# A nanobody meets a response regulatory domain

Let's begin with the surface the binder covers: a largely hydrophobic loop, flanked by helices and edged with charged side chains. It belongs to our target, a response regulatory domain-containing protein from Alphaproteobacteria.

Here is the target: MTSSESPDLSNEDAPKAGPTPIADPLIGARVLIVEDDPFIALALEETLLDFGMLIVGVGRSISQAKILAQNAIFDIAVLDVNLGHETIDSVADLVADRNLPFVFTTGHGRAGLPEAHRDRAIVEKPFYVEEILRTLREELIKVS

And here is the starting nanobody: EVQLVESGGGLVQAGGSLRLSCVASGITFDLDNMAWYRQPPGNERDWVATINERFILAADSVKGRFTVSRDNAKNTLYLQMNSLEPEDTATYYCWDTDKNIWGQGTLVTVSS

Predicted complex (target, then binder):
């Protein structure tokens, strides 16, 4: 008996009386990560991979992040506000100009965000798994 | 001069296999973040796979059929393509994302 075998799957494979079963928008979504701290980057990578995202690139500096933001093919970006000597503004502008969603990771709340992007979604560091996943799902749903 | 050169493209029947090579000259890859991209005729460029020091990931459309590897002694990145489909027809490019260097591309044509 494997009740997790979900014997009802065949009965739910088509039209439903209620809402259509929602596929997790994270699964298969292509993410660009911009983060220079190797421990935070590793934690993000492991978490997002565990939940079915595809990491298309990781930028560790503003110059790498600009290259990726301009040239990589992705569905959503995670942008660390504090990245080296330069501000994240130029990277956020590049992603916004492509009409692609992004979230900021920050250690200092909304006050550290670029002014042009002050209303974007944030994830506080140290990040909690549920918070980053919820925020990414919300942003992906908004643009779908 | 610093450059990446792809090779190994060609004409192959559906179900066939090809191995693409991307050889660096003037630099070494080391542990650089590298990617394979492709551009189907008349279409936009598309992501195929990424390799860095922590992981290798491929797009869902090629997962299980394409394998990325690198040989640092030969300064070469590989893309092994199995079970090729006509939809895989494209020019394939390697990209060193750390140094922002693209290869010139190699054409793969998969006939039905």
């Amino acid at each position: 008996m494997t009740s997790s075998e979900s014997p009802d799957l065949s009965n739910e494979d088509a039209p439903k009386a209620g809402p259509t079963p929602i596929a997790d928008p994270l699964i298969g979504a292509r993410v660009l990560i911009v983060e220079d701290d190797p421990f935070i980057a590793l934690a993000l990578e492991e978490t997002l991979l565990d939940f079915g995202m595809l990491i298309v690139g990781v930028g560790r500096s503003i110059s790498q992040a600009k290259i990726l933001a301009q040239n990589a093919i992705f569905d959503i970006a995670v942008l660390d506000v504090n990245l080296g000597h330069e501000t994240i503004d130029s990277v956020a502008d590049l992603v916004a100009d492509r009409n692609l969603p992004f979230v900021f990771t920050t250690g200092h709340g909304r006050a550290g965000l670029p002014e042009a992007h002050r209303d974007r979604a944030i994830v506080e560091k140290p990040f909690y798994v549920e918070e980053i996943l919820r925020t990414l799902r919300e942003e992906l749903i908004k643009v779908s | 001069e610093v450059q990446l050169v792809e090779s190994g493209g060609g004409l192959v029947q559906a179900g066939g296999s090809l191995r693409l090579s991307c050889v660096a000259s003037g630099i070494t890859f080391d542990l650089d973040n590298m990617a394979w991209y492709r551009q189907p005729p008349g279409n936009e460029r598309d992501w195929v796979a990424t390799i860095n020091e922590r992981f290798i990931l491929a797009a869902d459309s090629v997962k299980g059929r394409f394998t990325v590897s690198r040989d640092n002694a030969k300064n070469t990145l590989y893309l092994q393509m199995n079970s090729l489909e006509p939809e895989d027809t494209a020019t394939y490019y390697c990209w060193d994302t750390d140094k922002n260097i693209w290869g010139q591309g190699t054409l793969v044509t998969v006939s039905s």

Every structure and binding outcome here comes from computation, with nothing measured experimentally. Numbering runs sequentially along each chain, without an antibody scheme. Each mutant is built on the best design so far, our baseline, and compared with it. Mutations are always in the binder, and I label target residues as such.

## 1. N to Y at position 100

In this model, N to Y at position 100 appears to leave the nanobody worse at binding. N100, in CDR3, rests against target I67 on a helix. With tyrosine, the binder has no reliable placement, perhaps because the ring is too bulky. We keep the starting design.

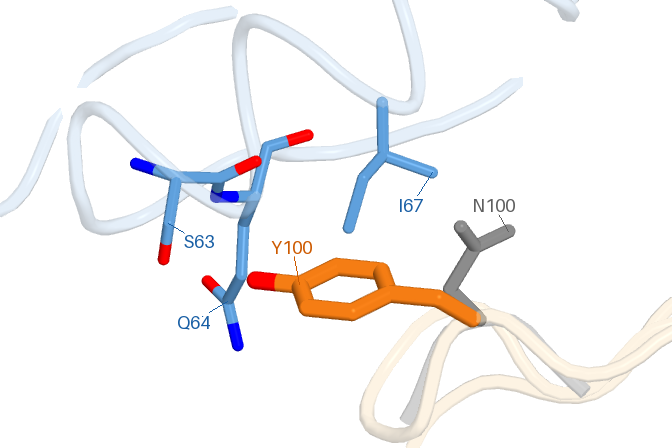
N to Y at position 100 is overlaid on the earlier pose, with the old side chain gray, the new one orange, and target S63, Q64 and I67 blue. Here and below, any dashes link polar atoms that lie close in one sampled model; the text counts only contacts that most of the models share.

## 2. A to V at position 58

Against the baseline, A to V at position 58 raises predicted affinity. This CDR2 residue only grazes target L54, before and after, so its own contacts don't explain the gain. The binder shifts, however, and its T50 gains a hydrogen bond to the backbone of target I55, suggesting an indirect benefit. V58 joins the baseline.

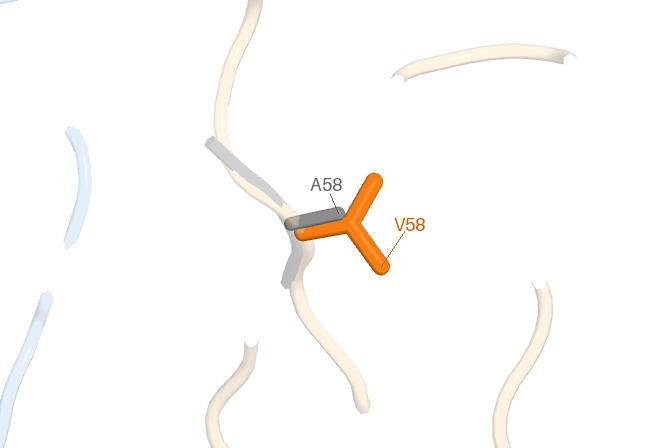
A to V at position 58 is shown, with no target residue near enough to draw.

## 3. F to V at position 55, L to F at position 57

Next we evaluate F to V at position 55 with L to F at position 57. This mutant is predicted to bind far more weakly. In the baseline's CDR2, F55 lies against target E45 and I55, while L57 covers target L49, L54 and I55. The mutant finds no convincing fit. Valine may leave a gap, or phenylalanine may crowd the patch. Neither is kept.

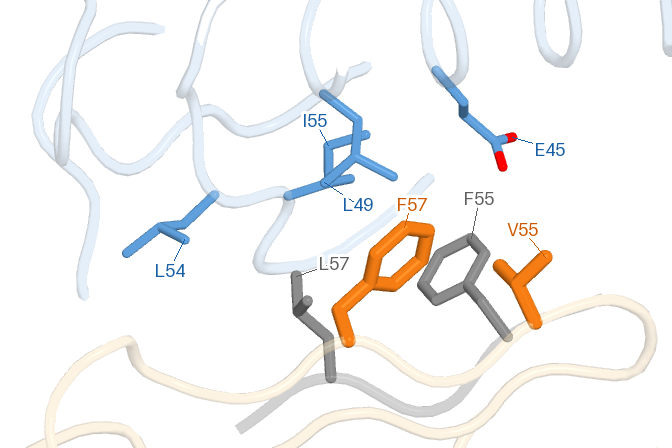
F to V at position 55 and L to F at position 57 appear beside target E45, L49, L54 and I55.

## 4. R to L at position 54, D to A at position 98

Now R to L at position 54, with D to A at position 98: predicted binding deteriorates sharply. R54, in CDR2, forms a salt bridge with target E45, though it sits near the like charge of target R60. D98, in CDR3, hydrogen-bonds to target Q64. Neither new side chain can make such bonds, which may be why the mutant's placement is uncertain. The baseline stands.

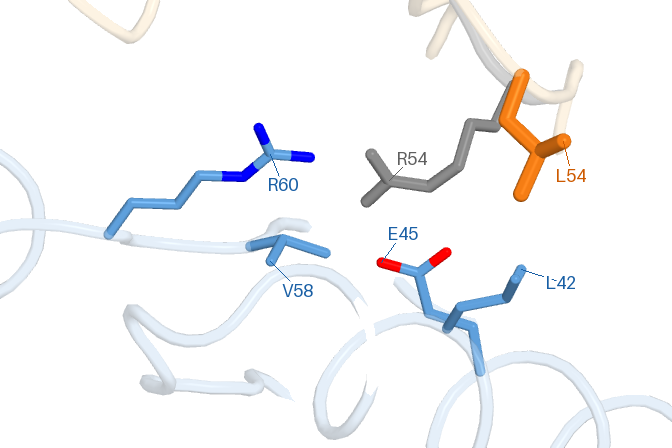
R to L at position 54 is overlaid on the earlier pose, near target L42, E45, V58 and R60.

## 5. N to D at position 33, D to L at position 98

Together, N to D at position 33 and D to L at position 98 boost predicted affinity. In CDR1, N33 merely brushes target V58, whereas D33 forms a salt bridge with target R60. L98 trades the hydrogen bond to target Q64 for packing against it. Elsewhere, binder R45 gains a hydrogen bond to the backbone of target N71, and binder T50 loses its bond to target I55. Charge pairing is a plausible explanation, but we cannot credit either mutation alone. Both carry forward.

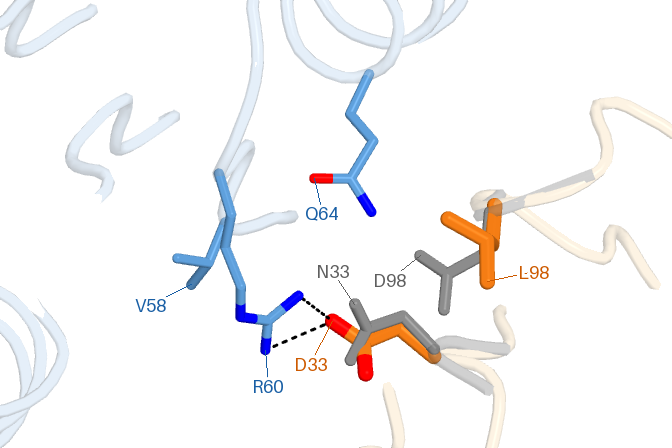
N to D at position 33 and D to L at position 98 appear with target V58, R60 and Q64.

## 6. F to I at position 55

In this model, F to I at position 55 appears to make binding far worse. We remove the ring that lies against target E45 and I55, and no dependable complex emerges. Isoleucine is also hydrophobic, so I infer that the broad, flat shape matters. F55 stays.

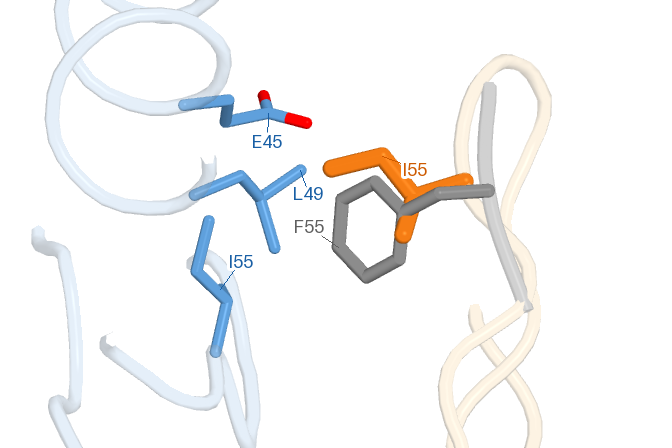
F to I at position 55 is shown beside target E45, L49 and I55.

## 7. L to V at position 57, N to Q at position 100

Relative to the baseline, L to V at position 57 with N to Q at position 100 greatly lowers computed affinity. Valine may fall short of target L49, L54 and I55, which leucine reaches, and glutamine may be too long beside target I67. Without a trustworthy structure, these remain guesses. We drop both.

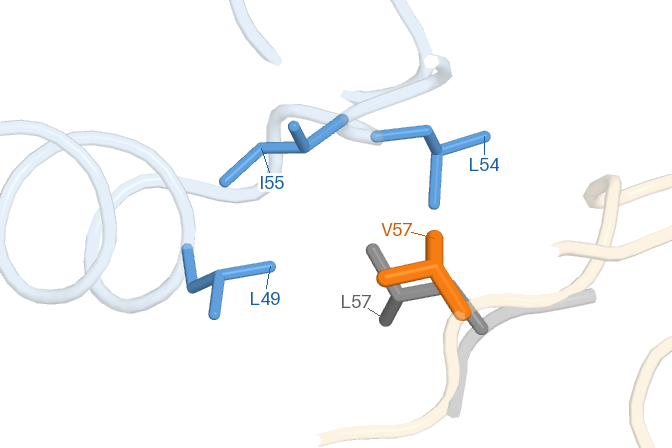
L to V at position 57 is overlaid on the earlier pose, beside target L49, L54 and I55.

## 8. R to Q at position 54, N to L at position 100

We evaluate R to Q at position 54 with N to L at position 100, and this mutant is expected to bind much more weakly. Neutral glutamine cannot reproduce arginine's salt bridge to target E45. Leucine might seem a natural partner for target I67, which N100 touches, but the mutant never settles into a clear position. We retain neither.

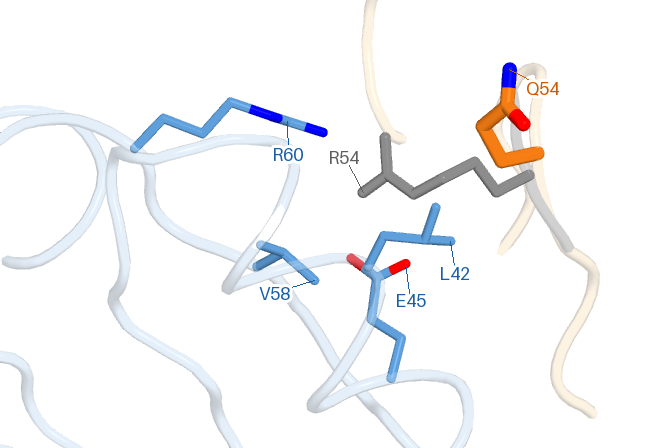
R to Q at position 54 is overlaid on the earlier pose, with target L42, E45, V58 and R60.

## 9. D to T at position 33, N to T at position 100

Take D to T at position 33, with N to T at position 100: modelled binding deteriorates severely. One mutation removes the charge that pairs with target R60, and the other reshapes the side chain meeting target I67. Either could account for the poorly defined complex. The baseline is unchanged.

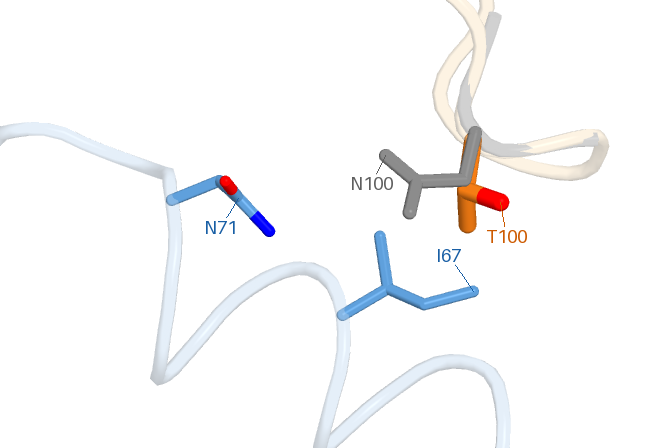
N to T at position 100 is overlaid on the earlier pose, near target I67 and N71.

## 10. R to K at position 54

The mutation R to K at position 54 badly compromises predicted affinity. Arginine both packs against target E45 and pairs with its charge. Lysine remains positive, yet the binder cannot be placed reliably. Charge alone therefore seems insufficient, and arginine's reach or its flat, hydrogen-bonding tip may matter. R54 remains.

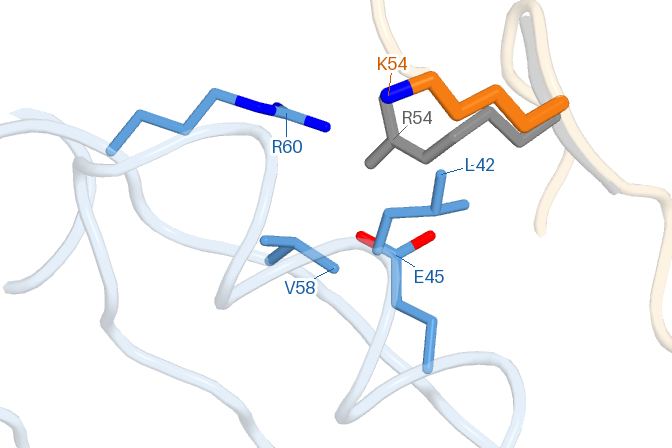
R to K at position 54 appears among target L42, E45, V58 and R60.

## 11. K to N at position 99

In this model, K to N at position 99 appears to leave the nanobody far better at binding. K99, in CDR3, has no consistent target contact, and N99 only skims target I67. The larger changes lie elsewhere. Binder D33 gains a hydrogen bond to target Q64, and binder T50 recovers its bond to the backbone of target I55. Binder R54 now leans on target L42 and is no longer close to target R60, while binder R45 loses its bond to target N71. I infer that the whole interface seats better. N99 enters the baseline.

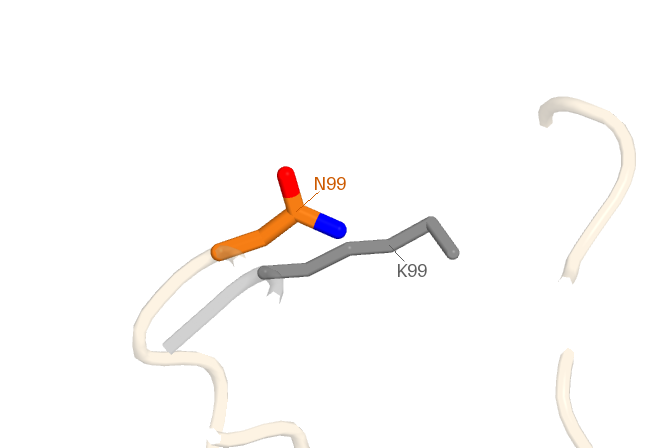
K to N at position 99 is shown, with no target residue within drawing range.

## 12. T to I at position 97

Compared with the baseline, T to I at position 97 steeply lowers predicted affinity. This CDR3 threonine hydrogen-bonds to target Q64 and nestles against target L68. Isoleucine removes the hydroxyl and adds bulk, and either change could explain why no credible arrangement emerges. We keep T97.

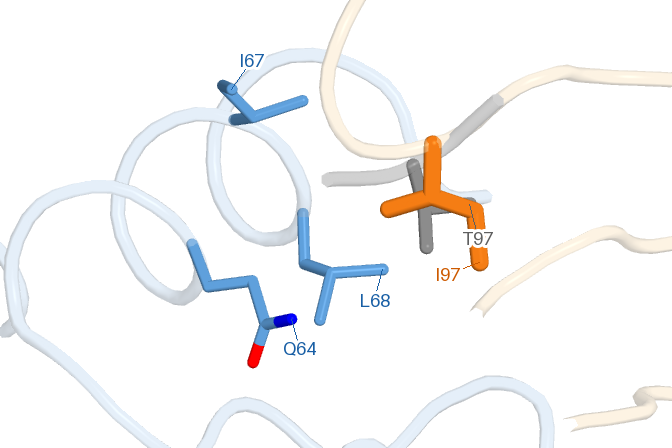
T to I at position 97 appears beside target Q64, I67 and L68.

## 13. T to S at position 50, F to W at position 55

We evaluate T to S at position 50 with F to W at position 55. This mutant is predicted to bind more weakly. In CDR2, S50 preserves threonine's packing and backbone hydrogen bond with target V56, but loses the bond to target I55. W55 still covers target I55 and hydrogen-bonds to target E45, but gives up packing against target E45 and V58. Binder R54 also loses packing with target L42 and E45, as does binder L57 with target L54. The interface seems looser, and neither mutation is kept.

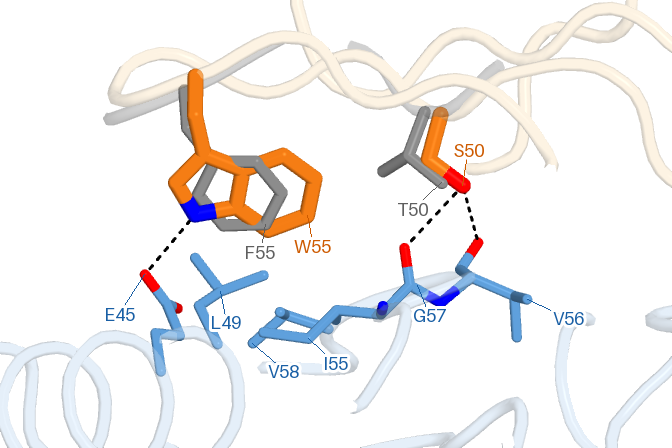
T to S at position 50 and F to W at position 55 appear with target E45, L49, I55, V56, G57 and V58.

## 14. D to N at position 33, N to S at position 52

Consider D to N at position 33, with N to S at position 52: computed binding deteriorates greatly. D33's salt bridge to target R60 and hydrogen bond to target Q64 fade to glancing contacts. In CDR2, S52 loses asparagine's light touch on target E45 and V58. Binder R54 stops packing against target E45 and again sits near target R60. I suspect the lost negative charge, although this pair cannot isolate it. The baseline holds.

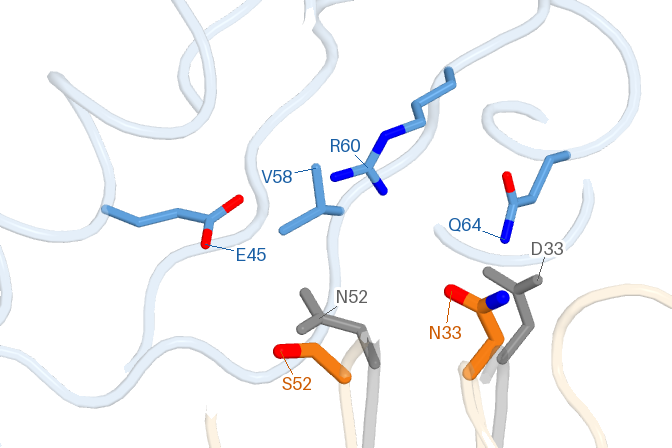
D to N at position 33 and N to S at position 52 appear with target E45, V58, R60 and Q64.

## 15. T to V at position 50

The mutation T to V at position 50 severely compromises predicted affinity. Threonine hydrogen-bonds to the backbone of target I55 and V56. Valine has nearly the same shape but no hydroxyl, and the binder's position becomes uncertain. That points to the hydroxyl as an anchor, and T50 stays.

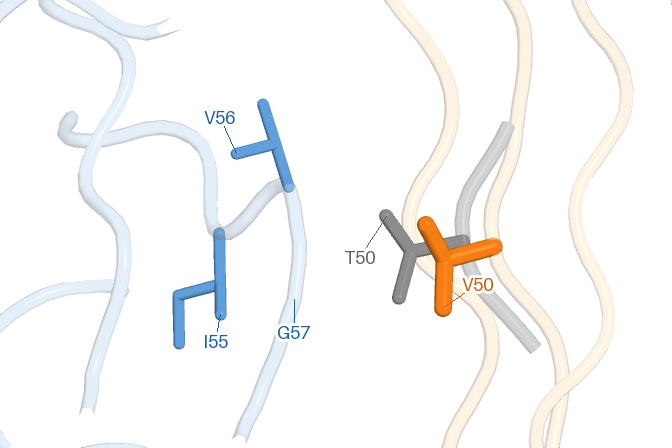
T to V at position 50 is overlaid on the earlier pose, beside target I55, V56 and G57.

## What this target wants

The best design overall is mutant 11: EVQLVESGGGLVQAGGSLRLSCVASGITFDLDDMAWYRQPPGNERDWVATINERFILVADSVKGRFTVSRDNAKNTLYLQMNSLEPEDTATYYCWDTLNNIWGQGTLVTVSS

It carries D33, V58, L98 and N99. Its interface is modelled with confidence, and it is predicted to bind far better than the starting nanobody.

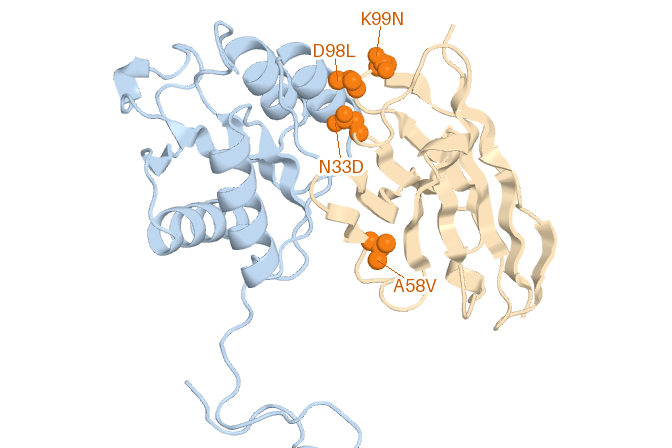
The whole final complex shows the target in pale blue, the binder in pale orange, and side chains that differ from the start as orange spheres.

At the target's central loop, the predictions favor threonine at binder position 50 for backbone hydrogen bonding and phenylalanine at 55 for broad packing, alongside hydrophobic L57. Around it, they favor complementary charges: arginine at 54 for target E45 and, on evidence from paired mutations, aspartate at 33 for target R60.

Along the helix bearing target Q64, I67 and L68, the favored binder mixes hydrophobic W95 and L98 with small, polar T97 and N100. Its V58 and N99 seem to help indirectly. In the framework, Y37, W47 and D60 add packing, and D46 pairs with target R30, though these positions, like W95, remain untested.

The predictions argue against replacing either interface threonine with a purely hydrophobic residue, removing the ring at 55, or placing tyrosine at 100. They also caution against treating similar residues as interchangeable: at position 54, even lysine is a poor substitute for arginine.